Target, the bacterial chaperone NapD: MNISGVVVHTLPENAAALQEQIAALAGVEVHATQDDGRMVITIEDTPEIGPAETLMQVQNLPGVLSAAMIYNYCDE

Starting minibinder: SSSSEEEFKRLIRKINKYFARRFTEAVANSDEEEALDIMAEALEIFLKLLKVMKERGLSPEPAERFLRQIKENFKVFEKIIEENR

Folding the sequences together gives this model.
């Protein structure tokens, strides 16, 4: 099982809508947001996909400026 | 492969979910002191895990993996600090 901590940066005006879209992704939790459009999420693997593929989905959402993996844990 | 060993693996996963949140928040806030506190806490937990696993005759490898991965995550933080100087 893998878990990743990720900082997502968006334009501040887009943050609320993107937070909803990101939180809807399987294995993702949104933990904190900042006034500058950054948010902290965690990504866990699912039976279908791992955190790297989920991270790519986040990176590809319209309005996401960047998504950087900060923390990673793999128990294999 | 014992039920005790599986319990320790589940505990280590829960600990890592907690640290994934806290450490990522510290990095997002550029909070060097919090990141160092997290590393100190991780060392404390590692030592407790080693002690209990030895007492139960379990392999120390899950605890050693935990610490190794915490150190790697801290290297990411160090690079971010260096880039911001």
């Amino acid at each position: 099982m893998n878990i990743s901590g990720v900082v997502v940066h968006t334009l501040p005006e887009n943050a609320a809508a993107l937070q909803e879209q990101i939180a809807a992704l399987a294995g993702v939790e949104v933990h904190a947001t900042q006034d500058d459009g950054r948010m902290v999420i965690t990504i866990e693997d699912t039976p279908e996909i791992g955190p790297a593929e989920t991270l790519m989905q986040v990176q590809n959402l319209p309005g996401v400026l960047s998504a950087a993996m900060i923390y990673n844990y793999c128990d294999e | 492969s014992s039920s005790s060993e599986e319990e320790f693996k589940r505990l280590i996963r829960k600990i890592n979910k907690y640290f994934a949140r806290r450490f990522t928040e510290a990095v997002a806030n550029s909070d060097e002191e919090e990141a160092l506190d997290i590393m100190a806490e991780a060392l404390e937990i590692f030592l407790k895990l080693l002690k209990v696993m030895k007492e139960r005759g379990l392999s120390p490898e899950p605890a050693e993996r935990f610490l190794r991965q915490i150190k790697e995550n801290f290297k990411v933080f160090e690079k971010i600090i260096e880039e911001n100087r």

All structures and binding effects here are model predictions, and experiments might show otherwise.

## Positions 65 and 76

Changing binder arginine 65 to tyrosine and valine 76 to isoleucine, both in helix 3, ranks lower than the parent, the best design so far. Tyr65 retains contact with target Asp75 and hydrogen-bonds to the Glu76 backbone, while Ile76 packs against target Ile70. However, binder Gln69 loses its hydrogen bond to target Cys74, which may offset these gains.

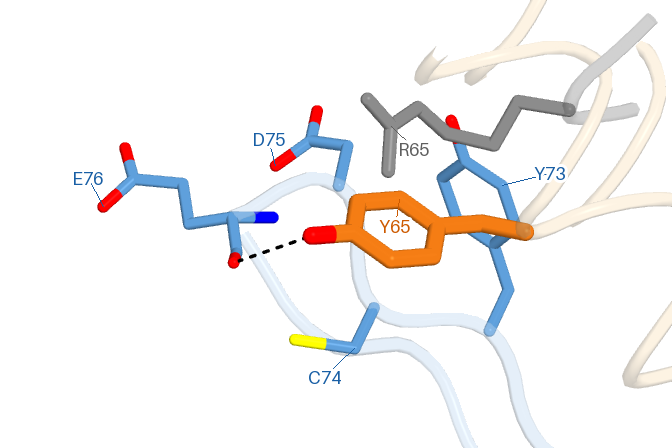
Binder arginine 65 to tyrosine beside target Tyr73, Cys74, Asp75 and Glu76, with the old side chain gray, the new orange and target residues blue. The close-ups each come from a single predicted structure, whose polar contacts are dashed; the discussion ignores those that don't recur across predictions.

## Positions 16 and 25

In helix 1, asparagine 16 to threonine with glutamate 25 to methionine scores far below the parent. Met25 keeps the glutamate's contacts with target Ala32 and Val40. Thr16 gains target Ile3 but loses the hydrogen bond to Tyr71, perhaps because its shorter side chain cannot reach.

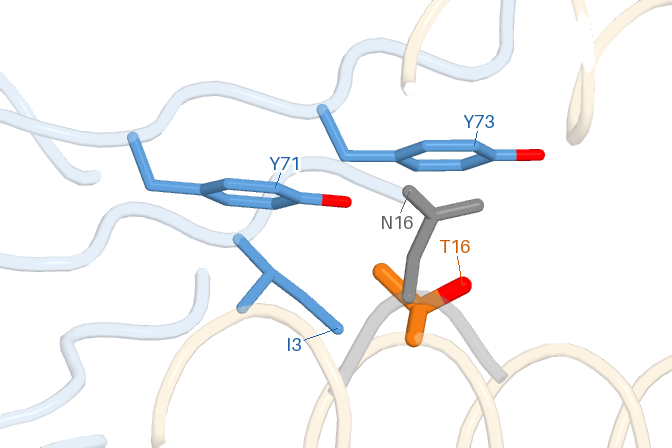
Binder asparagine 16 to threonine, with target Ile3, Tyr71 and Tyr73.

## Positions 12 and 27

Isoleucine 12 to leucine and valine 27 to alanine, both in helix 1, leave the ranking about level. Leu12 only grazes target Tyr73, where isoleucine packs, and Ala27 still meets target Ile70. These hydrophobic contacts seem to tolerate some trimming, but the parent stays.

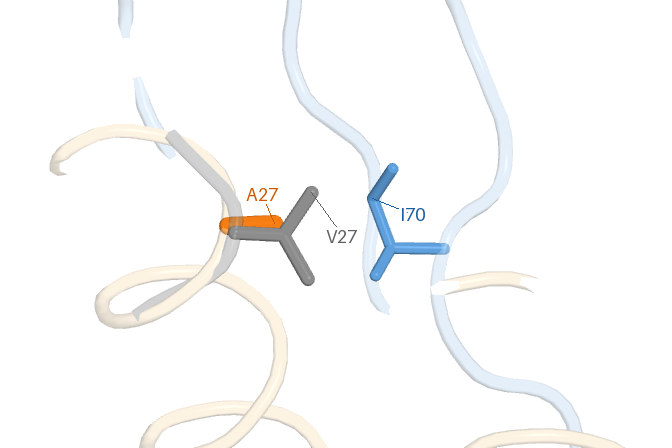
Binder valine 27 to alanine, with target Ile70.

## Positions 65 and 73

Arginine 65 to histidine with asparagine 73 to isoleucine, in helix 3, is computed to be unfavorable. His65 shifts from target Asp75 to Tyr73 and Cys74. Ile73 stays against target Tyr71, but its hydrocarbon side chain cannot reproduce asparagine's hydrogen bond to the target Asn72 backbone. Either change could be responsible.

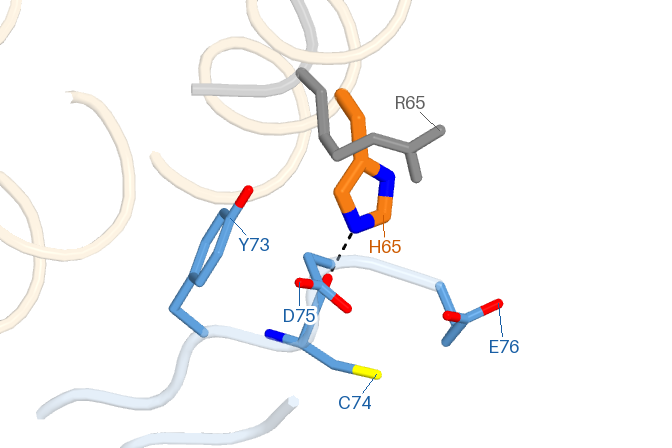
Binder arginine 65 to histidine, with target Tyr73, Cys74, Asp75 and Glu76.

## Positions 13 and 27

The helix 1 variant carrying arginine 13 to histidine and valine 27 to leucine ranks far lower, with no reliably placed complex. In the parent, Arg13 lies against target Met1 and forms a salt bridge with Asp75, while Val27 touches target Ile70. A shorter, mostly neutral histidine might not sustain that bridge.

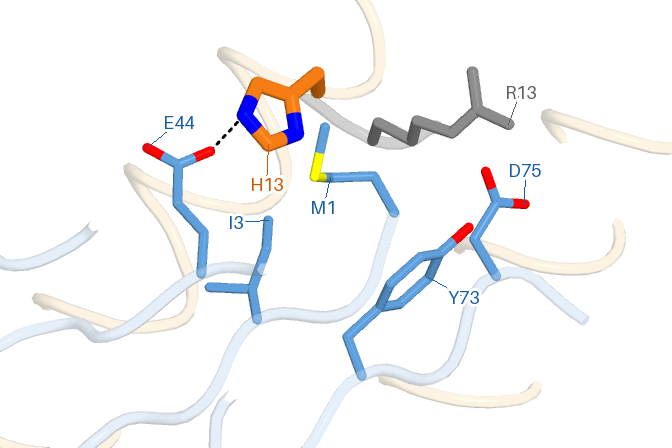
Binder arginine 13 to histidine, with target Met1, Ile3, Glu44, Tyr73 and Asp75.

## Positions 21 and 73

Pairing arginine 21 to valine in helix 1 with asparagine 73 to lysine is expected to reduce affinity. Val21 keeps the contact with target His31, and Lys73 preserves the hydrogen bond to target Asn72. Elsewhere some contacts form while binder Ile12 and Phe19 lose the target's tyrosines, leaving the cause unclear.

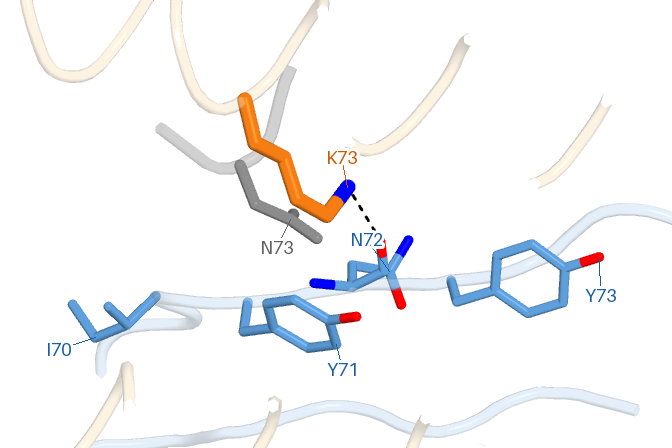
Binder asparagine 73 to lysine, with target Ile70, Tyr71, Asn72 and Tyr73.

## Positions 28 and 73

Alanine 28 to lysine in helix 1, together with asparagine 73 to aspartate, scores far below the parent and yields no dependable binding geometry. The parent's Ala28 makes a backbone hydrogen bond to target Arg38. Lysine could bring crowding and like charge there, while aspartate lacks the donor for bonding to the target Asn72 backbone.

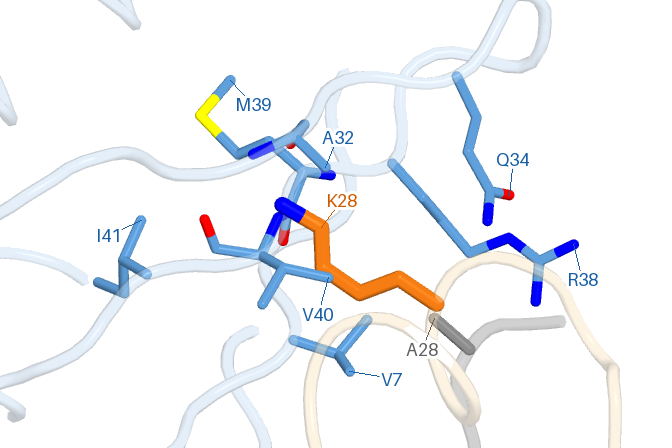
Binder alanine 28 to lysine, laid onto the parent's pose, near target Val7, Gln34, Arg38 and Val40.

## Positions 29 and 69

With asparagine 29 to serine in helix 1 and glutamine 69 to tyrosine in helix 3, the variant ranks lower. The shorter Ser29 loses the hydrogen bond to target Gln34. Tyr69 spreads across target Tyr71, Asn72 and Tyr73, but binder Ile12, Phe19 and Ile70 lose their contacts there, suggesting that the ring displaces existing packing.

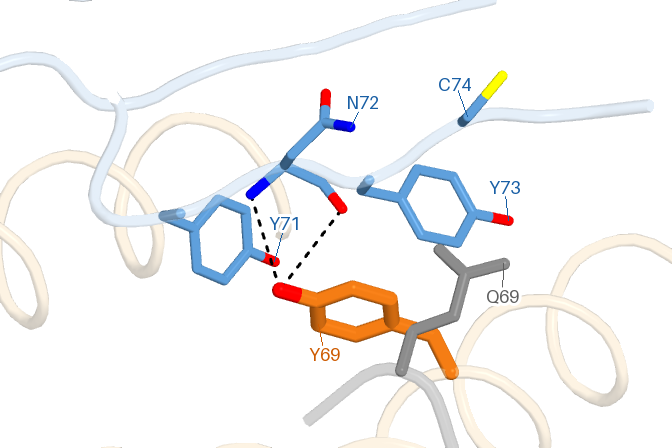
Binder glutamine 69 to tyrosine, with target Tyr71, Asn72, Tyr73 and Cys74.

## Positions 13 and 73

Arginine 13 to serine plus asparagine 73 to glutamine is computed to be strongly unfavorable, and the binder's placement is uncertain. Serine gives up the reach and charge that arginine offers target Met1 and Asp75. Glutamine lengthens the amide that bonds to target Asn72 and might misplace it.

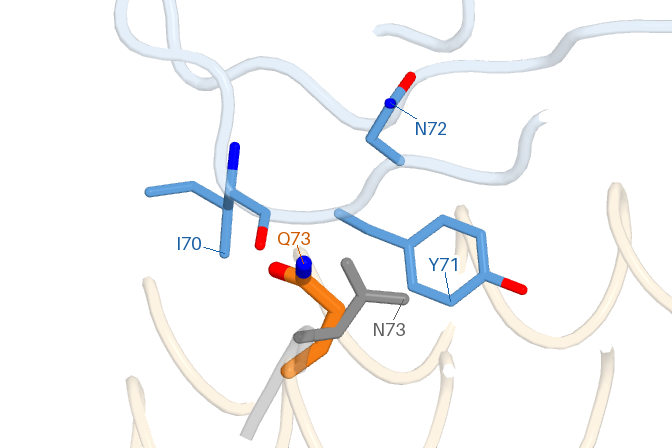
Binder asparagine 73 to glutamine, with target Ile70, Tyr71 and Asn72.

## Positions 13 and 20

Substituting arginine 13 to lysine and alanine 20 to leucine in helix 1 ranks far lower, again without a trustworthy complex. Lysine conserves the charge facing target Asp75, though not arginine's shape. The parent's Ala20 sits against target Tyr71, where leucine may be too bulky.

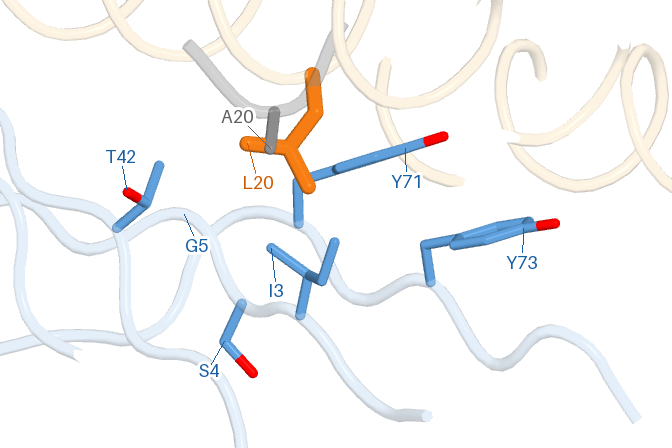
Binder alanine 20 to leucine, near target Ile3, Gly5, Thr42 and Tyr71.

## Positions 23 and 73

Phenylalanine 23 to serine in helix 1, with asparagine 73 to leucine, is expected to enhance affinity, and this variant becomes the parent. Ser23 gives up most of the packing against target Ile70 and Tyr71. Leu73 loses the bond to target Asn72 but keeps Tyr71, which binder Asn16 and Gln69 now also pack against. Removing the ring may let the helices settle differently; the earlier isoleucine variant cautions against crediting hydrophobicity at 73 alone.

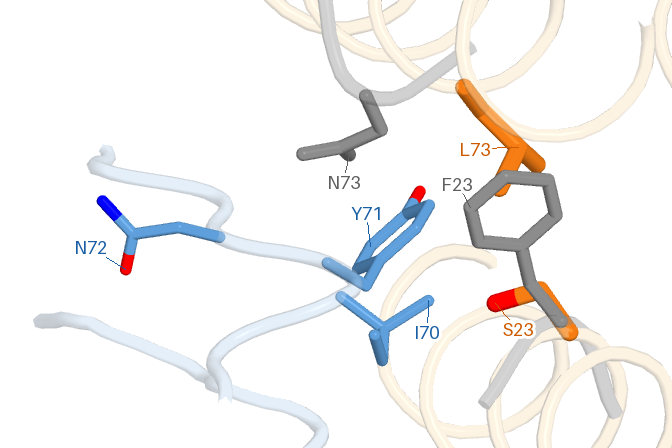
Binder asparagine 73 to leucine and phenylalanine 23 to serine, with target Ile70, Tyr71 and Asn72.

## Positions 19 and 70

Phenylalanine 19 to tyrosine in helix 1 and isoleucine 70 to threonine in helix 3 score far below the new parent. Tyr19 still packs against target Tyr71, while Thr70 loses an already marginal contact with it. So small a change explains little, though both substitutions add hydroxyls that could disturb the binder's own hydrophobic packing.

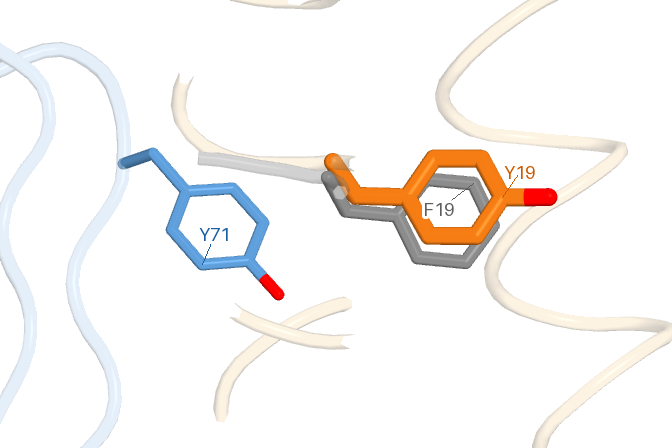
Binder phenylalanine 19 to tyrosine, with target Tyr71.

## Positions 21 and 69

Arginine 21 to valine, now combined with glutamine 69 to alanine, ranks higher, and both are carried forward. Val21 again keeps target His31. Ala69 gives up a hydrogen bond to target Asn72 and rests against Tyr71 and Tyr73, while binder Ala20 gains target Ile3. A small residue at 69 may allow a closer fit. Valine 21 has now appeared in both a lower- and a higher-ranking variant, so its own contribution is uncertain.

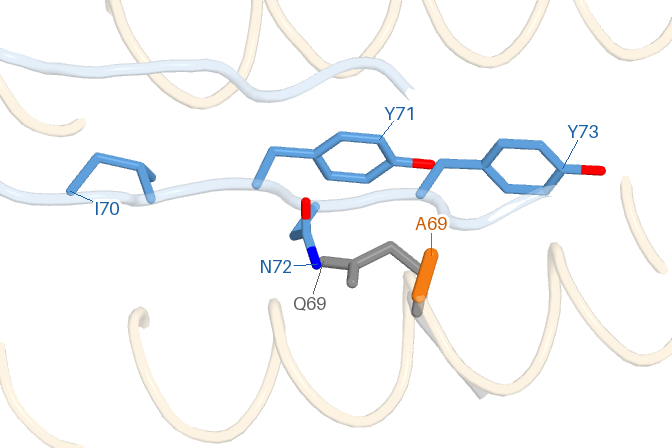
Binder glutamine 69 to alanine, with target Ile70, Tyr71, Asn72 and Tyr73.

## Positions 13 and 30

Arginine 13 to tyrosine with serine 30 to glycine is computed to be favorable, giving the next parent. Arg13, which by now pairs with target Glu44, gives way to a ring that packs against target Met1, Ile3, Glu44 and Tyr73 and hydrogen-bonds to Glu44. Tyrosine offers a broad surface and a polar tip, a combination the earlier replacements lack. Loop position 30 makes no lasting target contact either way, so Tyr13 is the likelier contributor, though it is not isolated.

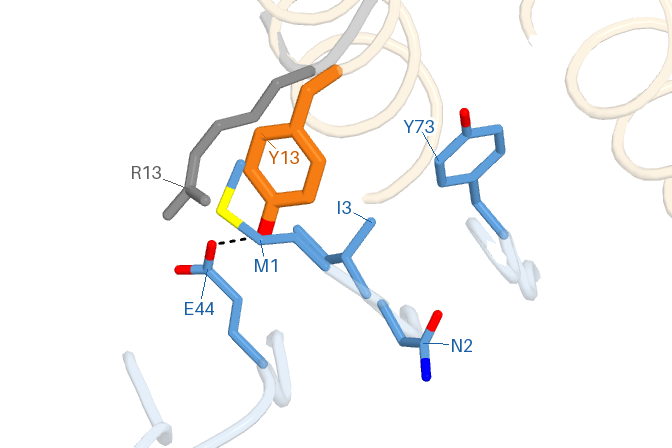
Binder arginine 13 to tyrosine, with target Met1, Asn2, Ile3, Glu44 and Tyr73.

## Positions 13 and 69

Reverting tyrosine 13 to arginine while changing alanine 69 to asparagine ranks far lower. Arg13 forms salt bridges with target Glu44 and Asp75 but loses Tyr73, and Asn69 adds a hydrogen bond to the target Asn72 backbone. Binder Ala20 loses target Ile3, and binder Arg65 loses its salt bridge to target Glu76. The new polar contacts apparently do not compensate.

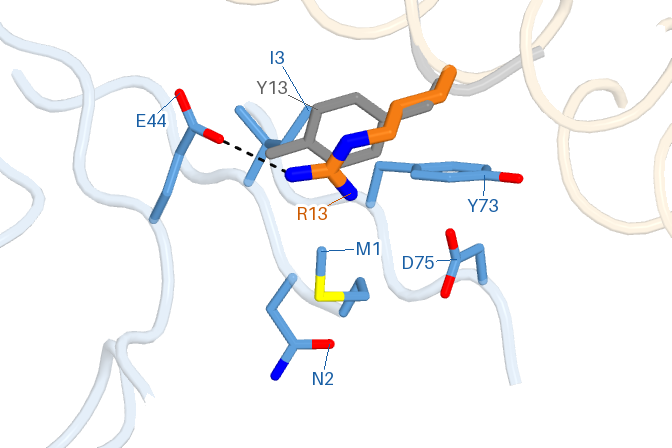
Binder tyrosine 13 to arginine, near target Met1, Ile3, Glu44, Tyr73 and Asp75.

## Positions 20 and 23

Alanine 20 to valine and serine 23 to histidine are expected to reduce affinity sharply. Val20 keeps target Tyr71 but loses Ile3, and His23 only brushes target Ile70. Binder Ile12, Phe19 and Thr24 also lose contacts, as though the added bulk lifts helix 1 away.

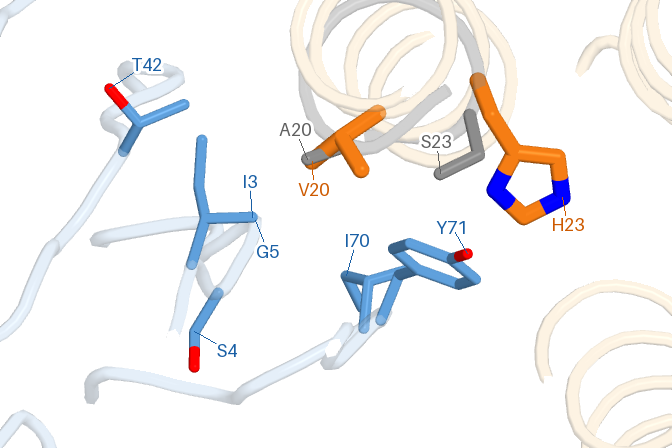
Binder alanine 20 to valine and serine 23 to histidine, near target Ile3, Gly5, Ile70 and Tyr71.

## Positions 16 and 69

The variant with asparagine 16 to histidine and alanine 69 to glutamine scores far below the parent. His16 preserves the hydrogen bond to target Tyr71, and Gln69 regains the one to Asn72. Yet binder positions 12, 65 and 69 all lose target Tyr73, suggesting that the larger side chains spoil the fit around that ring.

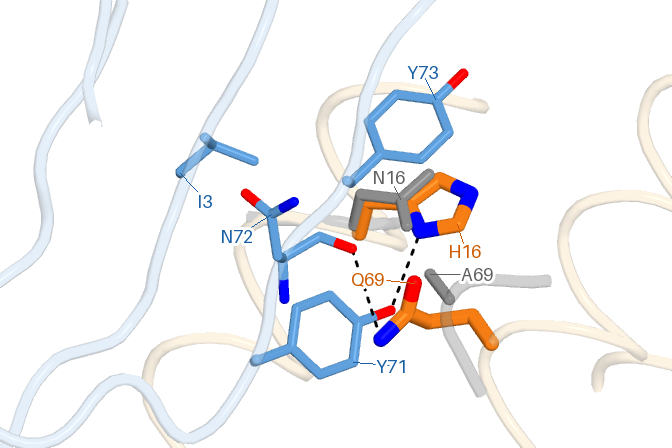
Binder asparagine 16 to histidine and alanine 69 to glutamine, with target Ile3, Tyr71, Asn72 and Tyr73.

## Positions 20 and 24

Alanine 20 to leucine with threonine 24 to isoleucine, in helix 1, is computed to be strongly unfavorable and leaves the binding geometry unresolved. The parent's Thr24 nestles against target Gly5, Val6, Val7, Val40 and Ile70, and Ala20 against Ile3 and Tyr71. Both sites probably have little spare room.

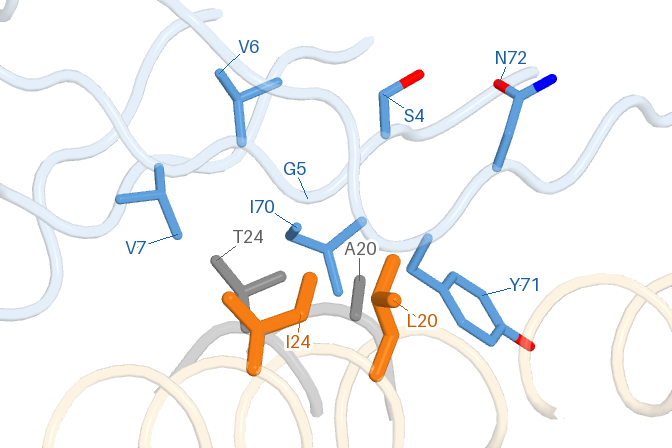
Binder threonine 24 to isoleucine and alanine 20 to leucine, laid onto the parent's pose, near target Gly5, Val6, Val7, Ile70 and Tyr71.

## Positions 16 and 62

Asparagine 16 to methionine, paired with proline 62 to methionine in helix 3, ranks far lower. Met16 still packs against target Tyr71 and Tyr73, but its hydrogen bond to Tyr71 now involves the backbone. Met62 loses proline's faint contact with target Tyr73, and binder Phe19 loses Tyr71. Asparagine's compact polar shape may be hard to replace.

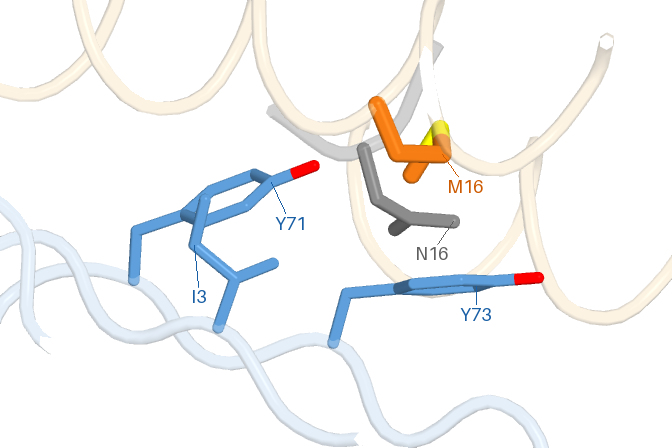
Binder asparagine 16 to methionine, with target Ile3, Tyr71 and Tyr73.

## What NapD favors

The best design carries Tyr13, Val21, Ser23, Gly30, Ala69 and Leu73. It ranks far higher than the start, with a confidently predicted interface.

Final sequence: SSSSEEEFKRLIYKINKYFAVRSTEAVANGDEEEALDIMAEALEIFLKLLKVMKERGLSPEPAERFLRAIKELFKVFEKIIEENR

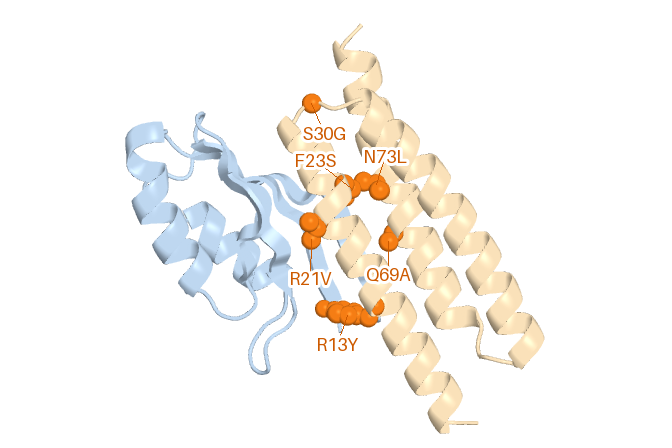
The final complex, with the target pale blue, the binder pale orange and side chains that differ from the start as orange spheres.

The predictions favor a binder whose helix 1 lies closely along the target's strands, with helix 3 helping to enclose target Tyr71 and Tyr73. On the binder, they favor tyrosine at 13 to cover target Met1, Ile3 and Tyr73 and bond to Glu44, asparagine at 16 for target Tyr71, and compact residues at 20, 23, 24 and 69. Binder Phe19 and Leu73 supply hydrophobic contact with target Tyr71. Polar contacts are retained from binder Lys17 to target Glu29 and Glu44, Asn29 to Gln34, and Arg65 to Glu76.

Because every variant pairs two substitutions, these preferences remain inferences. The predictions argue most consistently against enlarging binder Ala20, replacing Asn16, or trading close packing around the target's tyrosines for an extra hydrogen bond from position 69.